Substitutions in a minibinder against ribosomal protein uL22

The starting design is a 75-residue minibinder that meets its target, the bacterial large ribosomal subunit protein uL22, with two helices and the acidic loop between them. All structures and binding effects here come from computation, and none has been measured.

Target sequence: MEFTAKQNNIRVSPQKLRLLVDLVRGKNVQKAIDEMHFSTKKLSKTVEKLLKSAVNNASQSRGVNLDNLYVKRAFVGKGPTMKRFMTRARGGASNILKRSSHITVILDEKQ

Starting binder: PLSPAEAERLPRNMRTLLRLMREARARRAARGGRPPPPEEEDDPDFFDDEELRWLLRLYRERYGAEAVDAALAAQ

In silico complex, binder last:
Amino acid sequence: MEFTAKQNNIRVSPQKLRLLVDLVRGKNVQKAIDEMHFSTKKLSKTVEKLLKSAVNNASQSRGVNLDNLYVKRAFVGKGPTMKRFMTRARGGASNILKRSSHITVILDEKQ
Amino acid sequence: PLSPAEAERLPRNMRTLLRLMREARARRAARGGRPPPPEEEDDPDFFDDEELRWLLRLYRERYGAEAVDAALAAQ
């Protein structure tokens, strides 16, 4: 039985988020949460929260051994990209791209 | 041991990590050592040195230092 958590419109670029998501794929979910918990980085907290949400969904089912849950699938989708205008002192203007991401994690019980 | 999918992803991820490190270095040079402004810290692509070192450490722990160093050197 699979347990899913998803979050849209995360203010982190897909390339940045994929670096961390690829590290948690296949791991025991509690080990992944512990690794994320010991970091103060925003990226870490985002992934920790999502993993905890997936575990909470799994806790609603009878007979699931939460210690045997692992991240079966995890993937990042591209979200909206926004332009922010910034005036610079050197006589020009520049656009800053504000990328975003969607993330999905799917847990399953290890056999 | 690396699955076939992991073996394909590791070089891609090291290429991405190196590019982001170069971008972070360039932004730091442009600031002249000043701390990043609050607007830059809200940039979805912003990295600080601590975050980059943390990610590299996690990759070395997950995949082994030898595999990661080889993937980095191939870039």

Residues belong to the binder unless marked as the target's. On helix 1, R12 and N13 engage target D22, while N13 and T16 rest against target L19. In the loop, P44 makes a backbone hydrogen bond with target S13, D45 pairs with target R99, and F47 lies against target K16. Helix 2 spreads W54, L55, L58 and Y59 over a hydrophobic patch formed by target L19, L20 and L23. Nearby, E50 and E51 form salt bridges with target K41 and K16, respectively. Each mutant is built on the baseline, the best design so far, and compared with it.

1. With F to Y at position 46, predicted affinity matches the baseline. This loop residue hydrogen-bonds to target K16 through its backbone, which either side chain allows. Elsewhere, Y63 gains a hydrogen bond to the backbone of target D22, and D45 loses its salt bridge. The baseline stays.

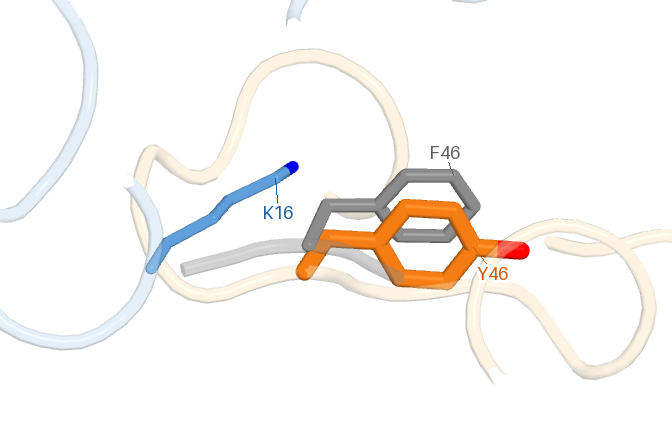
F to Y at position 46 beside target K16, with the old side chain in gray, the new one in orange and the target in blue. These views use one predicted model apiece and draw its polar contacts as dashes; some don't hold up in repeat predictions, and the text doesn't count them.

2. Taken on its own, D to E at position 48 appears neutral for predicted binding. The loop aspartate only grazes target K41, and the longer glutamate finds no lasting partner, so little seems to be at stake. The substitution is set aside.

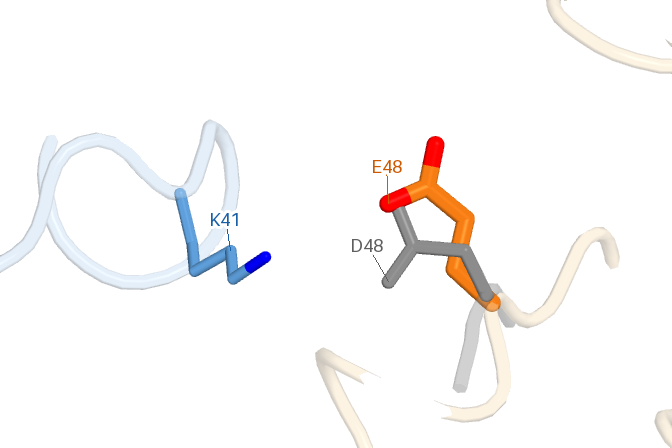
D to E at position 48, shown with target K41.

3. Honestly, the mutant with R to M at position 62 looks like a wash in the model. From helix 2, arginine hydrogen-bonds to the backbone of target L23 and R25. Methionine cannot, and instead lies against target L23 and E35. A new salt bridge between E6 and target K27 may help compensate. The baseline is unchanged.

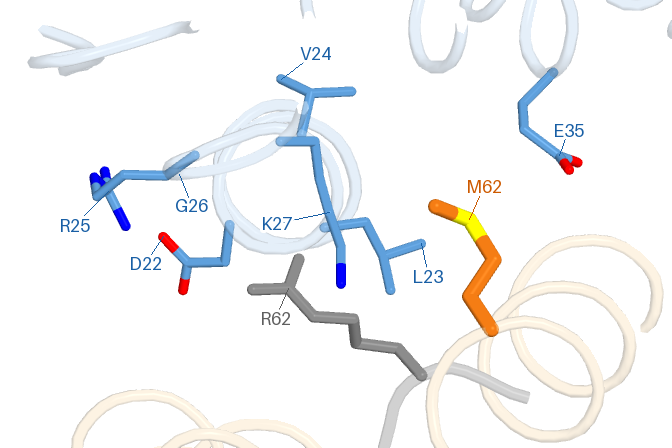
R to M at position 62, with target D22 through K27 and E35.

4. The computed outcome of P to R at position 44, E to D at position 50 and R to L at position 62 is no real change in target engagement. R44 gives up proline's contacts with target R11, V12, S13, K98 and R99. The shorter D50 loses the salt bridge to target K41, and L62 sits much as methionine does. Gains elsewhere, including a hydrogen bond from W54 to target S39, may offset these losses. None is kept.

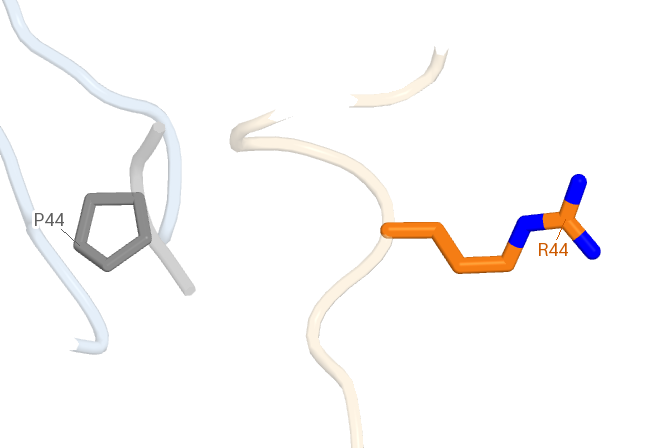
P to R at position 44, with the old binder overlaid on the new pose and no target residue near enough to draw.

5. With F to A at position 47, predicted affinity rises above the baseline. The loop loses a ring that lay against target K16, and alanine hardly reaches that lysine. However, L20 on helix 1 now meets target K16, and T16 meets target Q15. Removing bulk may let helix 1 settle closer, even though D45 loses its salt bridge to target R99. This mutant becomes the baseline.

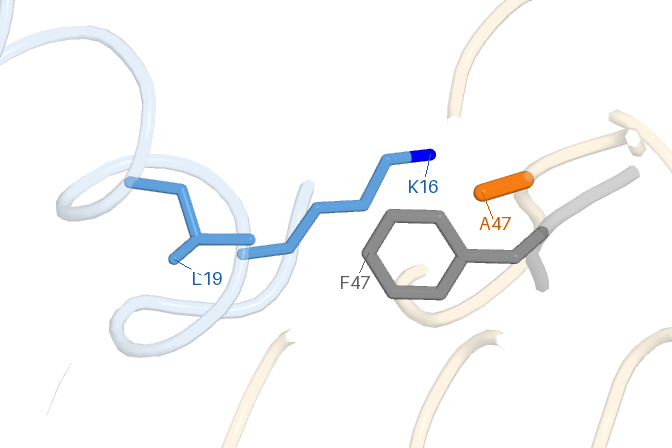
F to A at position 47, near target K16 and L19.

6. Taken on its own, N to T at position 13 is predicted to disfavor binding. Asparagine touches target L19 and hydrogen-bonds to target D22, whereas threonine only brushes the leucine. The R12 salt bridge and the contacts of T16 also go. The short, branched side chain probably cannot reach the aspartate, loosening helix 1. N13 stays.

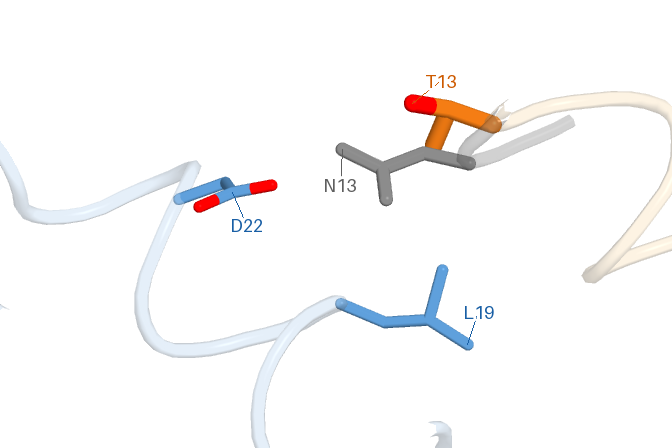
N to T at position 13, with target L19 and D22.

7. The mutant with D to Y at position 43, D to N at position 48 and R to G at position 62 looks like a draw in the model. Y43 gains contact with target I96 and K98, uncharged N48 drops a salt bridge that D48 makes to target K41 in this baseline, and G62 gives up arginine's hydrogen bonds. Gains and losses may cancel, and R62 again seems replaceable in this pose. The baseline holds.

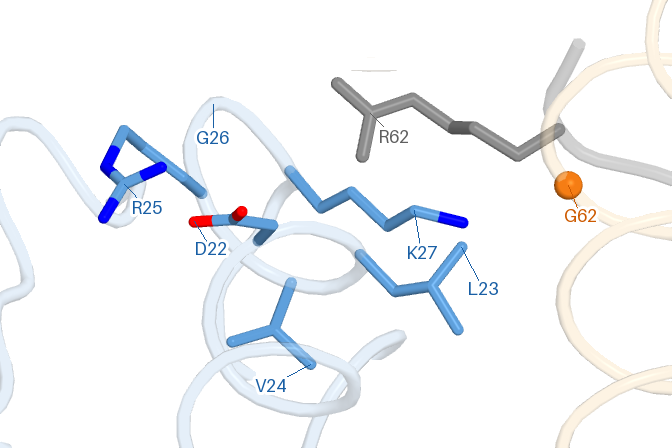
R to G at position 62, beside target D22 through K27.

8. The computed outcome of N to R at position 13 is essentially unchanged engagement. Arginine keeps contact with target L19 and forms a salt bridge to target D22, as does R9. However, R12 loses its own bridge, and R13 lies near the like charge of target R18. This looks more like an exchange of partners than a net gain, and the baseline stays.

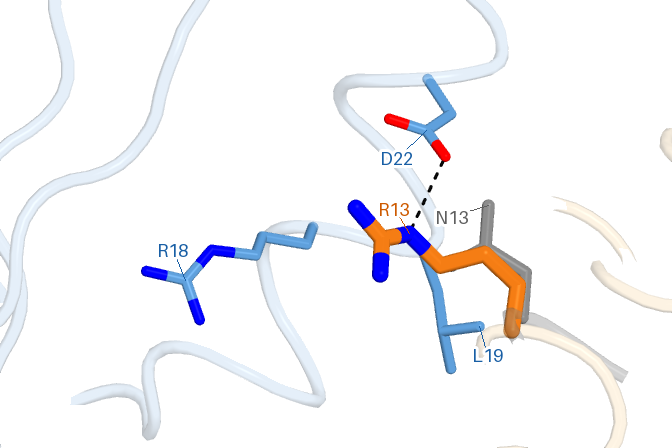
N to R at position 13, with target R18, L19 and D22.

9. With R to Y at position 12, predicted affinity is level with the baseline. The salt bridge from helix 1 to target D22 disappears, and tyrosine makes no persistent contact. That bridge seems dispensable, perhaps because N13 can still serve the aspartate. The substitution is not kept.

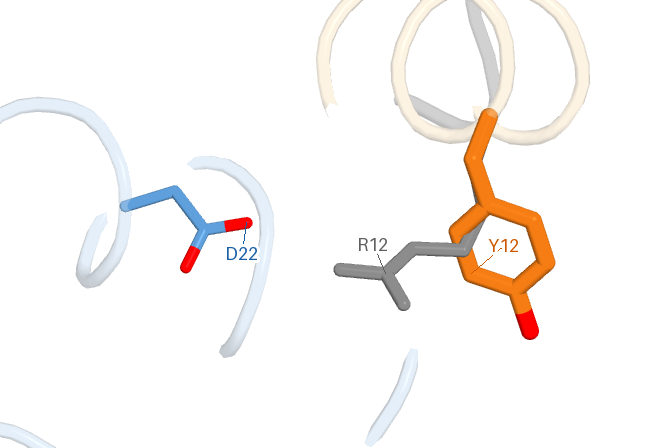
R to Y at position 12, shown with target D22.

10. Taken on its own, L to M at position 55 appears binding-neutral in the model. Leucine on helix 2 contacts target L20, and the flexible methionine reaches target L19 as well. Either hydrophobic side chain seems to suit this patch. L55 remains.

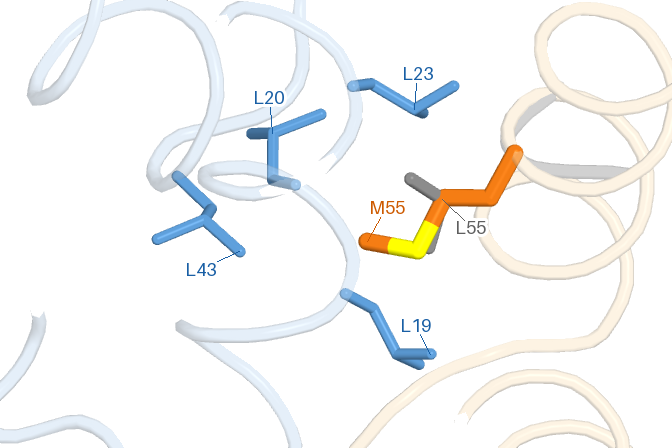
L to M at position 55, among target L19, L20, L23 and L43.

11. Honestly, the mutant with T to R at position 16 is predicted to be a wash. Arginine retains threonine's contacts with target Q15 and L19 and adds a hydrogen bond to the glutamine. It also brings positive charge near target R18, while the R12 salt bridge is lost, which may cancel the benefit. The baseline stays.

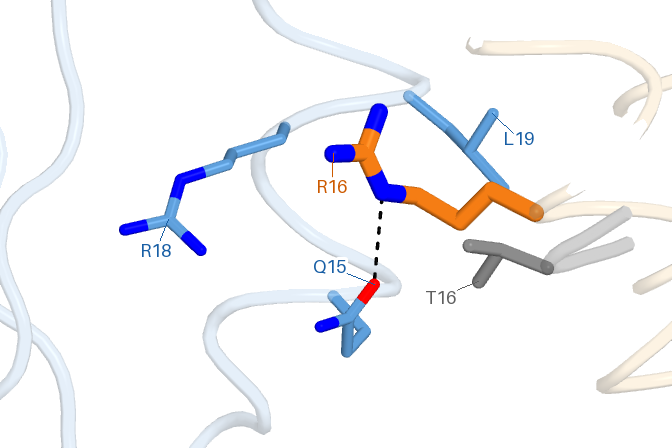
T to R at position 16, with target Q15, R18 and L19.

12. The computed outcome of L to M at position 17 is no appreciable change. This helix 1 leucine only skims target L19, and methionine makes no sustained contact. The R12 salt bridge drops out again at no evident cost. The substitution is set aside.

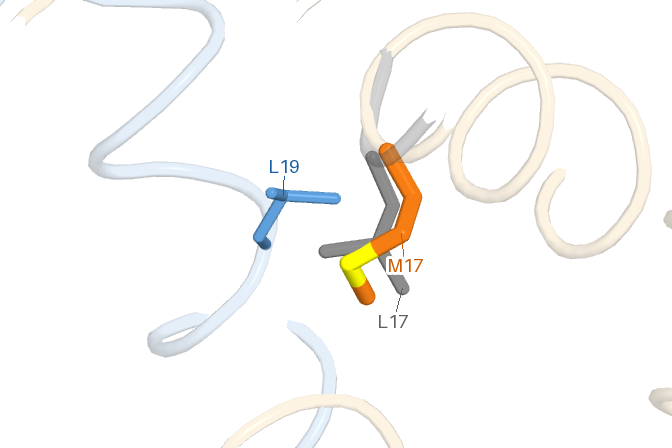
L to M at position 17, near target L19.

13. With N to R at position 13, E to F at position 51 and W to F at position 54, predicted affinity increases over the baseline. R13 bridges to target D22. F51 gives up glutamate's salt bridge to target K16 but stays against target K41. F54 leaves tryptophan's contacts with target L20, M36 and S44 and lies against target F38 and S39. The pose shifts: P44 loses its backbone bond to target S13, while D42 and D43 pair with target K98 and K16, respectively. Since R13 alone is neutral, the helix 2 substitutions probably contribute, but their shares cannot be separated. All three enter the baseline.

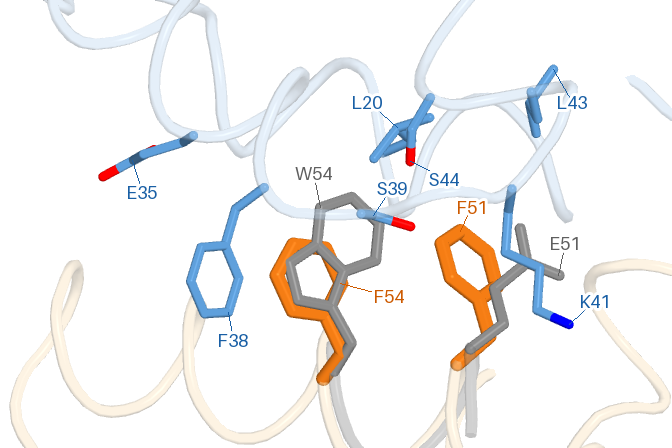
W to F at position 54 and E to F at position 51, with target L20, E35, F38, S39, K41, L43 and S44.

14. Taken on its own, L to I at position 17 appears to favor binding in the model. In the shifted pose, leucine already rests against target L19, and isoleucine does the same. Its different branching may fit better, but the contacts do not explain the gain. I17 is carried into the baseline.

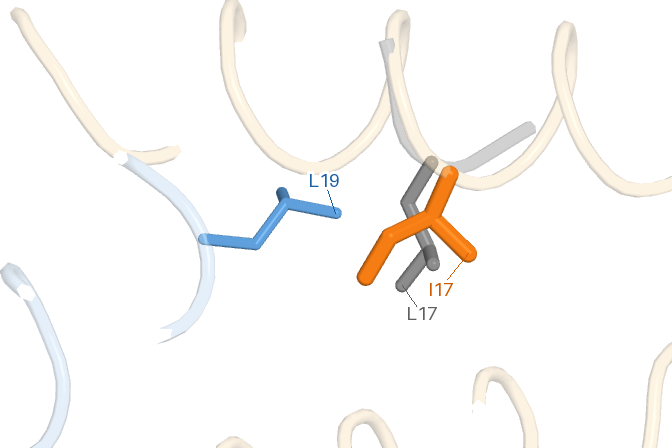
L to I at position 17, beside target L19.

15. The mutant with R to V at position 13, D to E at position 45 and F to H at position 51 looks like a step backward in predicted binding. Valine cannot pair with target D22, and R9 loses its bridge there too. E45 preserves the hydrogen bonds that D45 now makes to the backbone of target K42 and L43. The more polar H51 loses the contacts F51 now has with target L20 and S44. Positions 13 and 51 are plausible causes, though neither is isolated. The baseline stays.

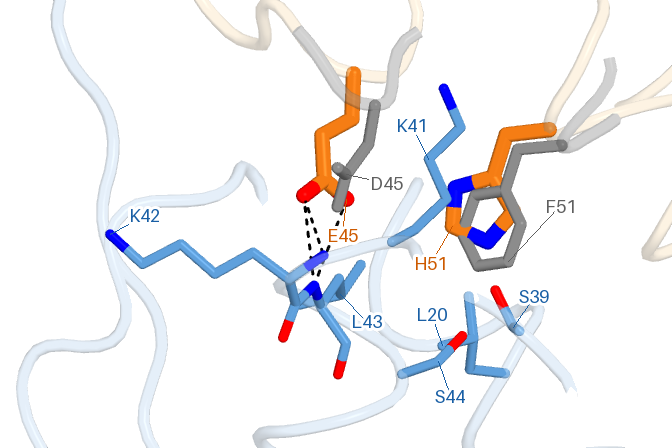
D to E at position 45 and F to H at position 51, with target L20, S39 and K41 through S44.

16. The computed outcome of F to M at position 46 is a loss in engagement. Methionine keeps the ring's contacts with target K16 and L43 and even adds target L19. However, E50 loses its salt bridge to target K41, and F51 leaves target L20. In this pose, the rigid ring may help hold its neighbors in place. F46 is retained.

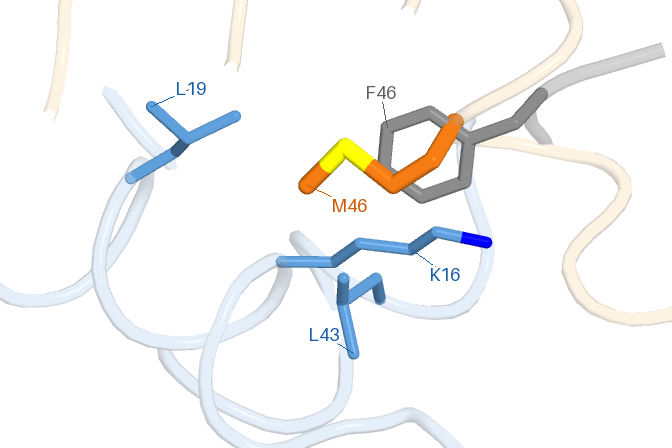
F to M at position 46, with target K16, L19 and L43.

17. With R to K at position 9, L to F at position 20 and F to L at position 54, predicted affinity falls far below the baseline. K9 loses the salt bridge to target D22 yet remains near the positive target R25. F20 extends beyond target K16 to target Q15 and L19, possibly crowding helix 1. L54 loses target F38 and scarcely reaches target S39. Any of these could contribute, and none is kept.

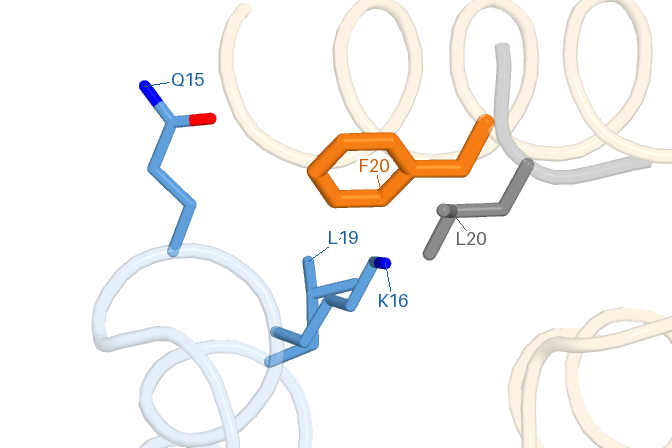
L to F at position 20, with target Q15, K16 and L19.

18. Taken together, R to L at position 13, F to Y at position 46 and L to M at position 58 are predicted to disfavor binding strongly. L13 touches target D22 but cannot pair with its charge. Y46 trades the ring's contacts with target K16 and L43 for a backbone hydrogen bond, and D42 and D43 lose their bridges to target K98 and K16. M58 keeps leucine's contacts with target L23 and E35. Tyrosine's earlier neutrality may not carry over to this pose, though the blame cannot be assigned. The baseline holds.

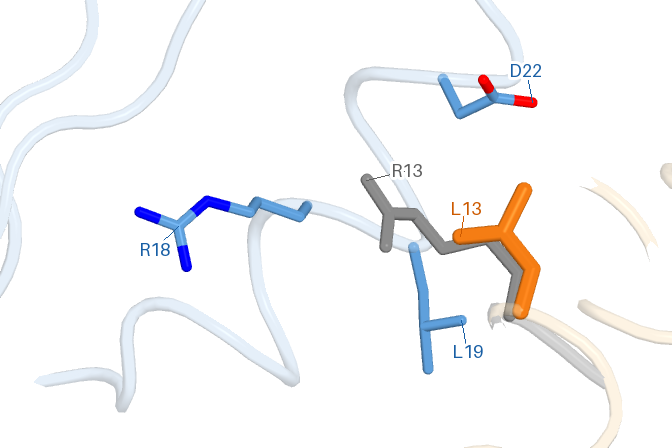
R to L at position 13, with target R18, L19 and D22.

19. Honestly, the mutant with R to L at position 19, D to E at position 42 and D to A at position 43 looks like a large step backward in the model. L19 loses the hydrogen bond from helix 1 to target Q15, and A43 loses the loop's salt bridge to target K16. E42 still pairs with target K98. The lost polar links are the likelier causes, but are not tested separately. The baseline is unchanged.

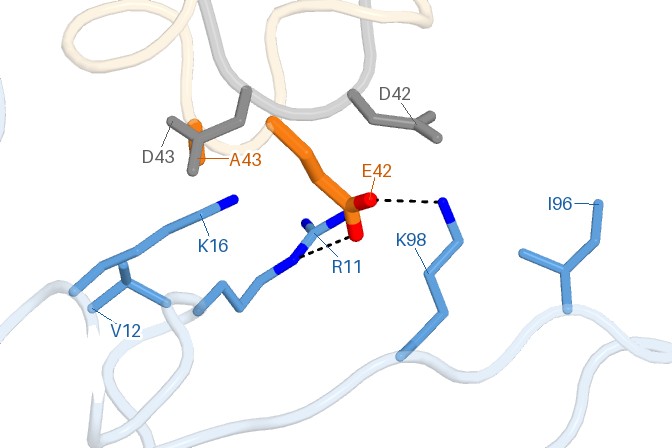
D to E at position 42 and D to A at position 43, with target R11, V12, K16, I96 and K98.

The best design is the mutant from paragraph 14, carrying R13, I17, A47, F51 and F54. It is predicted to bind far better than the start, with a confidently modelled interface.

Final binder: PLSPAEAERLPRRMRTILRLMREARARRAARGGRPPPPEEEDDPDFADDEFLRFLLRLYRERYGAEAVDAALAAQ

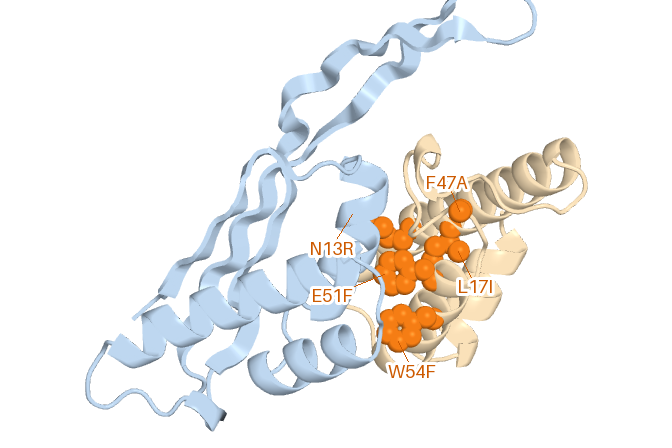
The final complex, with the target in pale blue, the binder in pale orange and side chains that differ from the start as orange spheres.

The predictions favor a hydrophobic center over target L19, L20 and L23, supplied by I17, F51, L55, L58 and Y59, with F54 against target F38. In the loop, they favor phenylalanine at position 46 and a small residue at position 47. Isoleucine at position 17 and alanine at position 47 are the only gains traced to single substitutions.

Around that center, the predictions favor complementary polar groups: R9 and R13 at target D22, R19 at target Q15, and the acidic D42, D43 and E50 at target K98, K16 and K41, respectively. Much of this support comes from combined substitutions. Positions 12, 48 and 62 appear tolerant, though they are tested only before the pose shifts.

The predictions argue against side chains at position 13 that cannot bond to target D22, and against methionine at position 46. Less certainly, they disfavor removing the charge at position 43, enlarging L20, or giving up the phenyl rings at positions 51 and 54.